Researcher: The target is a DUF3846 domain-containing protein: MIASPIEILIIRQDGSYQIEKVPSDIKRLSNLVGGHLQAKTTNSATLWFNSHGKREKLPTNYMATYLWWKLDPASESRDTISGPCVITGPANDVLEATDIYPDVLDLHAAMDLAHEEVRP

The starting binder is an antibody Fv: VH: QVELVQSGAEVKKPGESLKISCKGSGYRFTIFPIGWVRQAPGKGLEWMGIIYYLMGSIRYSPSFQGQVTISADKSISTAYLQWSSLKASDTAMYYCARAGEEVQAQAYEYWGQGTLVTVSS VL: DIALTQPASVSGSPGQSITISCTGTSSDIGGYDYVSWYQQHPGKAPKLMIYEVSERPSGVSNRFSGSKSGNTASLTISGLQAEDEADYYCSSYDDSNKTLVFGGGTKLTVL

Backbone model:
């Protein structure tokens, strides 16, 4: 049984993104990141990604990494996220993904707008 | 293709100021950090610092903290390294560098051609 | 400042294998897998040969391999060729300062 849809942010390693409503389904999240689903949990969000991404040589996801560092400053410089990343609200007590918070979407939008300004 | 082009060689006297540049092209400039690396004549590589433009943060090597200023101007896709008062010991080749798409932020895949700075009386 | 320790020079004959060491501490090489190796020919900018201890960027020959044990990282070059003659630098993330550090460099001579 698939739960009620949740809003998620998908950030790809090239900085492209999309916001979707999807069922809160672990298999779907796993497919979106290319398998080996793992999470980084912060107070405001959970970032879902492929735990084998670095050994699979997936590119560093700088936008997702920076979003993670802003949401969890202790992580800054110590680790990065590679490959596609899905951002949701904090996982609930049964480890289900929840709706992404509006203020996390706003933070991403502000960062995304800032990097658009400069093209060769 | 990703390219980092640095400003030309400089000959300066002790006490003078200097700002050298590194212009990035072929990519979204602000998403990738830019690092600076020094190489004194006949010596090895020394990491100076890095600017994470979207984070609004700059990290310096302890050896260079307070000795140089790293900055960037996103409107012209350019990072800068600046001294307020050069010393003879600042004579070196200075490289800017950027991480690659497949490579972690802690490794530099793309390098500028270098800017030679000579400081002598 | 904190530098990673490399031998000043190594040499080998064409076709042989050589290994260059890079020794740090538990706050850098020992604690993190952010070790890289760079090749630098005279008058040229460095070129990334290995990242994340053992990964090769696209276009880098599989003759170059990396590993680490404890606080020491190693670059191995097999099947030595004349063009491998260059300076080699290791680098690592250093968590004491949240910065990057380089080794002192090793000059490889191919006989």
């Amino acid at each position: 049984m698939i739960a009620s849809p949740i809003e998620i942010l998908i950030i790809r390693q090239d900085g492209s993104y999309q916001i979707e409503k999807v069922p809160s389904d672990i298999k779907r999240l796993s497919n979106l990141v290319g398998g080996h689903l793992q999470a980084k949990t912060t107070n405001s969000a959970t970032l879902w990604f492929n735990s084998h991404g670095k050994r699979e040589k997936l590119p560093t996801n700088y936008m997702a990494t920076y979003l993670w560092w802003k949401l969890d400053p202790a992580s800054e410089s110590r680790d990065t996220i590679s490959g596609p990343c899905v951002i949701t609200g904090p996982a609930n007590d049964v480890l289900e993904a929840t709706d992404i918070y509006p203020d996390v979407l706003d933070l991403h939008a502000a960062m995304d707008l800032a990097h658009e300004e400069v093209r060769p | 293709q990703v390219e980092l082009v640095q400003s030309g060689a400089e000959v300066k006297k002790p006490g003078e100021s200097l700002k050298i540049s590194c212009k990035g092209s072929g990519y979204r400039f602000t998403i990738f950090p830019i690092g600076w690396v020094r190489q004194a004549p006949g010596k090895g590589l020394e990491w100076m610092g890095i600017i994470y433009y979207l984070m609004g943060s700059i990290r310096y090597s302890p050896s260079f903290q307070g000795q140089v200023t790293i900055s960037a101007d996103k409107s012209i896709s350019t990072a800068y390294l600046q001294w307020s008062s050069l010393k003879a010991s600042d004579t070196a080749m200075y490289y800017c560098a950027r991480a690659g798409e497949e490579v972690q932020a802690q490794a530099y895949e793309y390098w500028g051609q270098g800017t030679l700075v000579t400081v002598s009386s | 400042d904190i530098a990673l320790t490399q031998p000043a020079s190594v040499s080998g004959s064409p076709g042989q294998s050589i290994t260059i060491s890079c020794t740090g501490t538990s706050s850098d090489i020992g604690g993190y897998d952010y070790v890289s190796w760079y090749q630098q020919h005279p008058g040229k900018a460095p070129k990334l040969m290995i990242y994340e201890v053992s990964e090769r960027p696209s276009g880098v020959s599989n003759r170059f391999s990396g590993s680490k044990s404890g606080n020491t990282a190693s670059l191995t070059i097999s099947g030595l060729q004349a063009e491998d003659e260059a300076d080699y630098y290791c680098s690592s993330y250093d968590d004491s300062n949240k910065t990057l550090v380089f080794g002192g460099g090793t000059k490889l001579t191919v006989l």

How does it sit on the target?

Modeller: All structures and binding effects here come from a model, and experiments might show otherwise. H: and L: mark the binder's heavy and light chains, unprefixed residues are the target's, and numbering runs sequentially along each chain.

CDR-H1 and CDR-H2 lie against helices bearing Y62, Y66, W69 and H115, while CDR-H3 reaches K54 and T60. At a neighbouring target loop, H:R59 forms a salt bridge with E76, and L:D95 another with R78.

Researcher: What does H:V103S do?

Modeller: This CDR-H3 valine hydrogen-bonds to T60 through its backbone. The mutant is predicted to bind better and becomes the parent. Serine rests against K54 and hydrogen-bonds to S82 and the L58 backbone, although H:E101 loses its backbone bond to T60. In this pose, a small hydroxyl group seems to suit the polar surroundings.

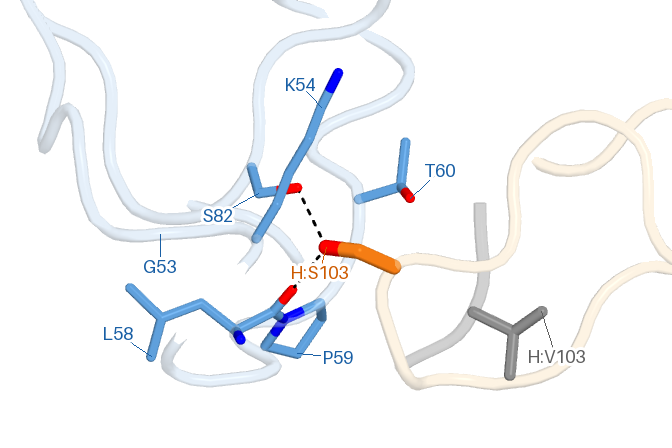
H:V103S is shown with the old side chain gray, the new one orange, and target residues including K54, L58, T60 and S82 blue. The close-ups each come from a single predicted structure, whose polar contacts are dashed; only those that persist from model to model count as bonds in the text.

Researcher: And L:Y51F together with L:Y93D?

Modeller: Framework residue L:Y51 only grazes K57, while L:Y93 in CDR-L3 lies against S77 and R78. Predicted affinity is lower, so the parent stays. Neither replacement makes a steady target contact. Losing the ring beside R78 is a plausible cause, but the two mutations cannot be judged separately.

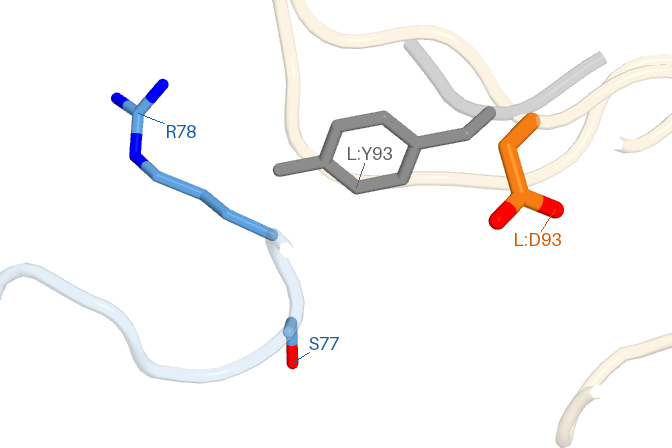
L:Y93D is shown beside target residues S77 and R78.

Researcher: What about H:L54W in CDR-H2?

Modeller: The leucine sits among M63, Y66, A114 and H115. The predicted effect is negative, and leucine is retained. Tryptophan reaches M111 in place of A114, while H:S103 loses its contacts with K54 and L58. The larger ring may fit between these helices only by shifting the binder.

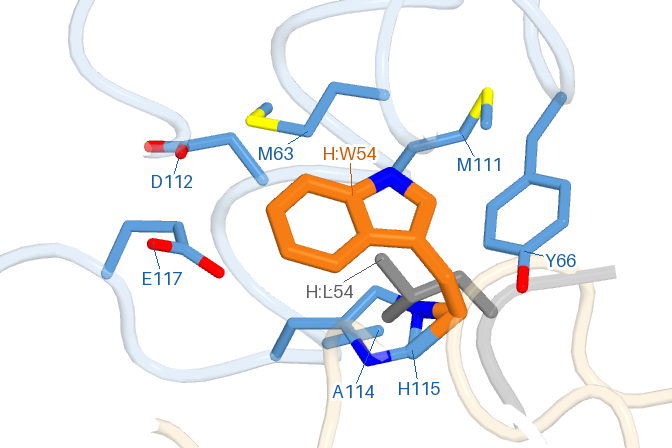
H:L54W is shown among target residues M63, Y66, M111, A114 and H115.

Researcher: How do H:R28K and H:I31M fare as a pair?

Modeller: Both are in CDR-H1. The arginine touches and hydrogen-bonds to H115; the isoleucine contacts Y62 and H115, and its backbone bonds to Y66. This mutant is predicted to bind worse and is set aside. Its placement is too uncertain for contacts to explain the result.

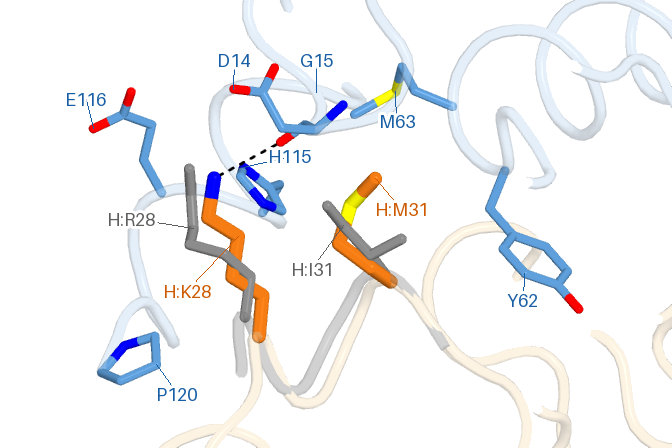
H:R28K and H:I31M are shown with target residues including Y62, M63 and H115.

Researcher: What happens with H:M55I?

Modeller: This CDR-H2 methionine lies across Y66, W69 and K70, with a backbone hydrogen bond to K70. Predicted affinity is higher, and the mutation joins H:V103S in the parent. Isoleucine covers the same residues without that bond, and CDR-H3 gains backbone bonds to T60. Its compact hydrophobic shape may suit this pose, though the local contacts show no clear advantage.

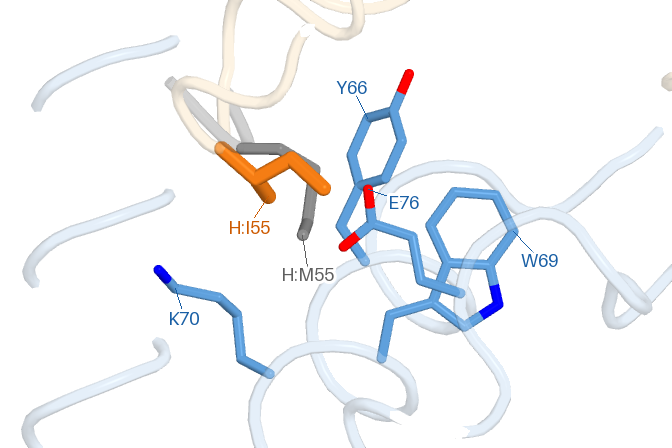
H:M55I is shown against target residues Y66, W69, K70 and E76.

Researcher: And H:Y52D, in the same loop?

Modeller: The tyrosine leans on Y66 and W69. Replacing it is predicted to be very harmful, so it stays. No reliable pose emerges for the mutant, but a short, charged aspartate is probably a poor partner for those aromatic rings.

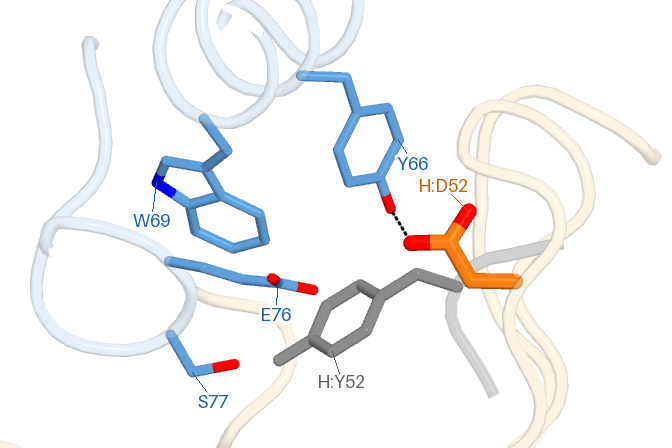
H:Y52D is shown with target residues Y66, W69, E76 and S77.

Researcher: What comes of combining H:I34H and L:K98I?

Modeller: H:I34 in CDR-H1 has no stable target contact. L:K98 in CDR-L3 hydrogen-bonds to the A74 backbone and sits near R78, which is also positively charged. The pair is predicted to be helpful, and both enter the parent.

The new isoleucine rests on S77 and R78, while the histidine still makes no lasting contact. Exchanging charge repulsion for packing is a likely reason, although an indirect contribution from H:I34H remains possible.

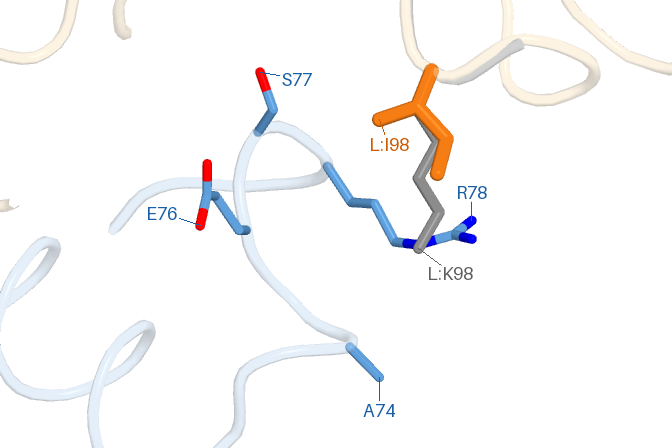
L:K98I is shown near target residues A74, S77 and R78.

Researcher: What about H:E102P with H:S103V?

Modeller: In the current parent, these CDR-H3 residues only skim the target, the glutamate at K57, P59 and T60, and the serine at T60. The predicted effect is positive, and both mutations are carried forward.

Proline meets Y62, which H:F32 and H:P33 no longer pack against. The restored valine nestles among T60, Y62, T65, Y66 and W69, and H:E101 gains hydrogen bonds to T60. Serine was preferred earlier, so proline or the intervening mutations may position the loop where valine can reach the aromatic patch. No mutant isolates the cause.

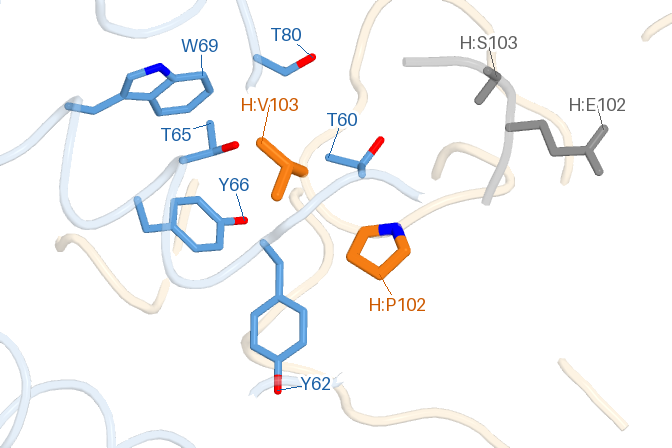
H:E102P and H:S103V are shown with target residues T60, Y62, T65, Y66 and W69, with the old binder laid onto the new pose.

Researcher: How does H:V103L compare?

Modeller: It replaces the valine now held by T60, Y62, T65, Y66 and W69. Predicted affinity is far lower, so valine remains. Leucine keeps the helical contacts but misses T60, while H:I55 loses W69 and H:E101 loses its bond to the T60 backbone. The longer side chain probably crowds a snug site and displaces its neighbours.

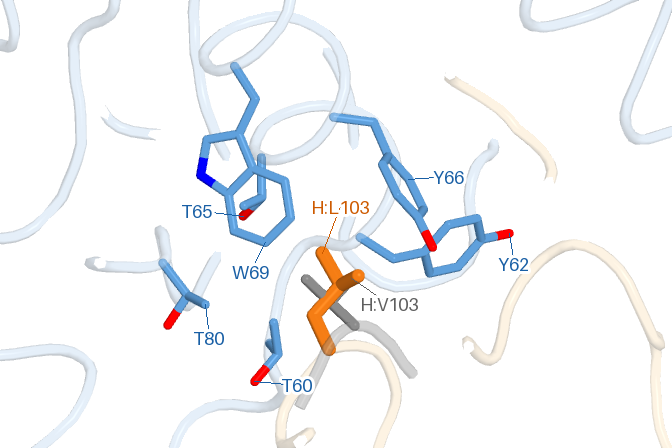
H:V103L is shown among target residues T60, Y62, T65, Y66 and W69.

Researcher: What does H:Y52P do?

Modeller: In this parent, the tyrosine hydrogen-bonds to S77 as well as touching Y66 and W69. The mutant is predicted to bind much worse and is dropped. It cannot be placed with confidence. Proline lacks both the aromatic ring and the hydroxyl, and might also distort CDR-H2.

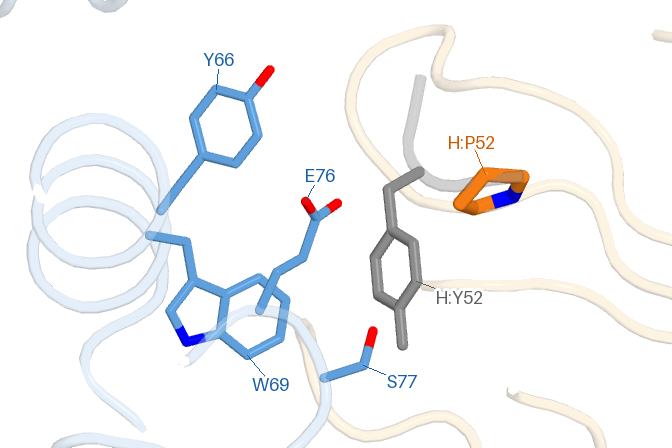
H:Y52P is shown beside target residues Y66, W69, E76 and S77.

Researcher: And H:I55M on this parent?

Modeller: The isoleucine now contacts Y66, W69, K70 and E76. The reversal is predicted to be harmless, with no clear gain, so isoleucine stays. Methionine covers the same residues and regains the backbone bond to K70. Isoleucine's earlier advantage apparently depends on the rest of the interface.

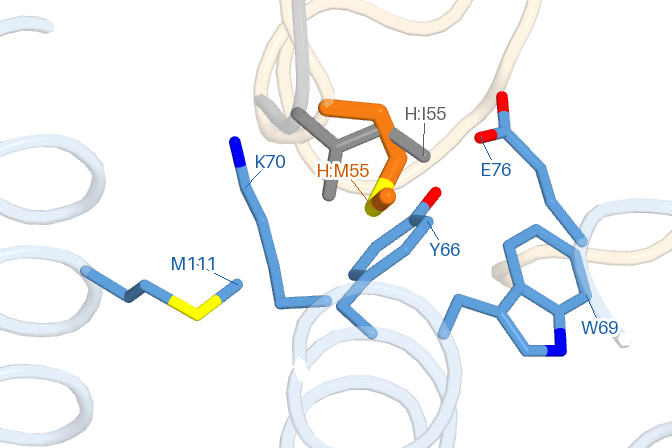
H:I55M is shown with target residues including Y66, W69, K70 and E76.

Researcher: What about H:E101D in CDR-H3?

Modeller: The glutamate hydrogen-bonds to both the side chain and backbone of T60. Predicted affinity is about the same, and the parent is kept. Aspartate lies against T60 and preserves the side-chain bond, while contacts elsewhere are both gained and lost. Either acid seems able to serve this polar spot.

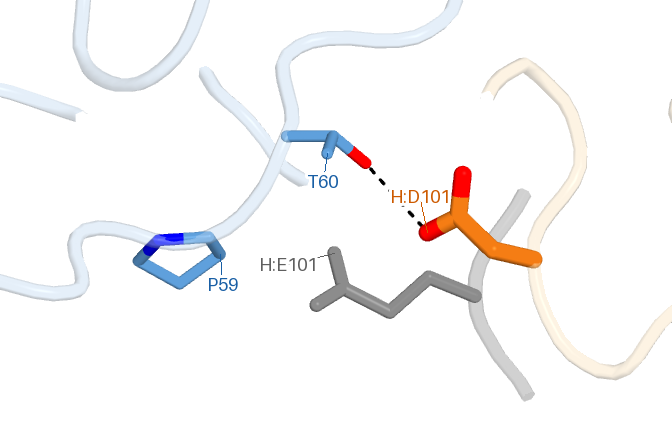
H:E101D is shown next to target residues P59 and T60.

Researcher: How does H:Y52Q fare?

Modeller: It removes the tyrosine that rests on Y66 and W69 and bonds to S77. The predicted effect is strongly negative, and tyrosine is retained. Glutamine keeps the S77 bond but loses the aromatic packing, and H:E101 loses its bonds to T60. Taken with aspartate and proline, this suggests that the ring matters most here.

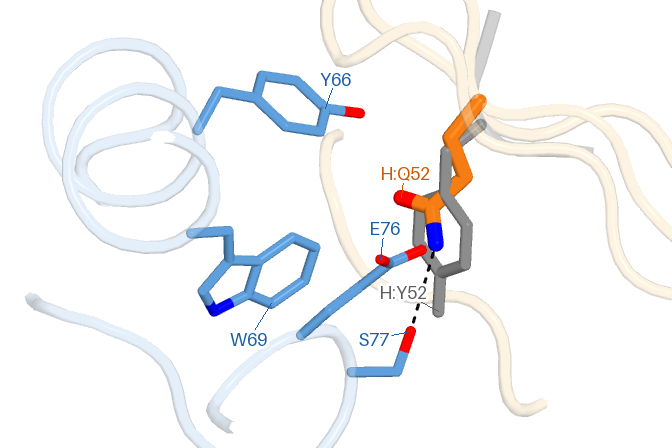
H:Y52Q is shown near target residues Y66, W69, E76 and S77.

Researcher: And H:P33Q with L:D95T?

Modeller: The CDR-H1 proline just brushes Y66, and the CDR-L3 aspartate forms the salt bridge with R78. Together the mutations are predicted to be very harmful, and neither is kept. Glutamine hydrogen-bonds to Y66, threonine holds R78 only through a backbone bond, and H:E101 and H:Q104 lose their bonds to T60. The cost could come from the missing charge pair, the loss of proline's rigidity, or both.

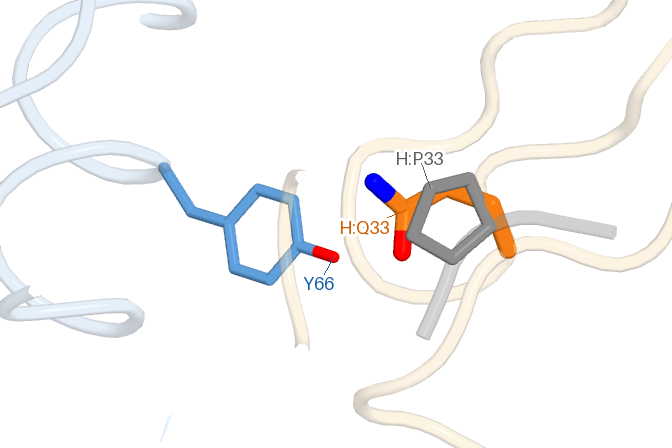
H:P33Q is shown beside target residue Y66.

Researcher: Which design comes out best overall?

Modeller: The parent carrying H:I34H, H:M55I, H:E102P and L:K98I, with H:V103 as at the start. It is predicted to bind far better than the starting design, and its interface is modelled with confidence.

Its sequence is: VH: QVELVQSGAEVKKPGESLKISCKGSGYRFTIFPHGWVRQAPGKGLEWMGIIYYLIGSIRYSPSFQGQVTISADKSISTAYLQWSSLKASDTAMYYCARAGEPVQAQAYEYWGQGTLVTVSS VL: DIALTQPASVSGSPGQSITISCTGTSSDIGGYDYVSWYQQHPGKAPKLMIYEVSERPSGVSNRFSGSKSGNTASLTISGLQAEDEADYYCSSYDDSNITLVFGGGTKLTVL

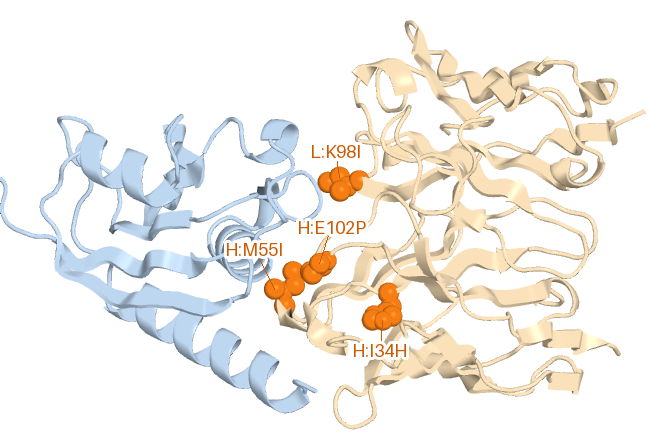
The whole final complex is shown with the target pale blue, the binder pale orange, and side chains that differ from the start as orange spheres.

Researcher: So what does this target want from a binder?

Modeller: The predictions favor closely fitted hydrophobic cover over Y62, Y66 and W69. That means the aromatic ring of H:Y52, leucine at H:54, isoleucine or methionine at H:55, and valine at H:103 alongside H:P102.

Around that core, they favor either acid at H:101 to bond with T60, and complementary charges in H:R59 against E76 and L:D95 against R78. Uncharged L:I98 also appears to suit R78. The case for H:R59 rests on contacts alone, and the outcomes supporting H:P33, H:P102, L:D95 and L:I98 come from paired mutations.

The predictions disfavor extra bulk at H:54 or H:103, and above all caution against giving up packing on the target's aromatic patch, for which a retained hydrogen bond does not appear to compensate.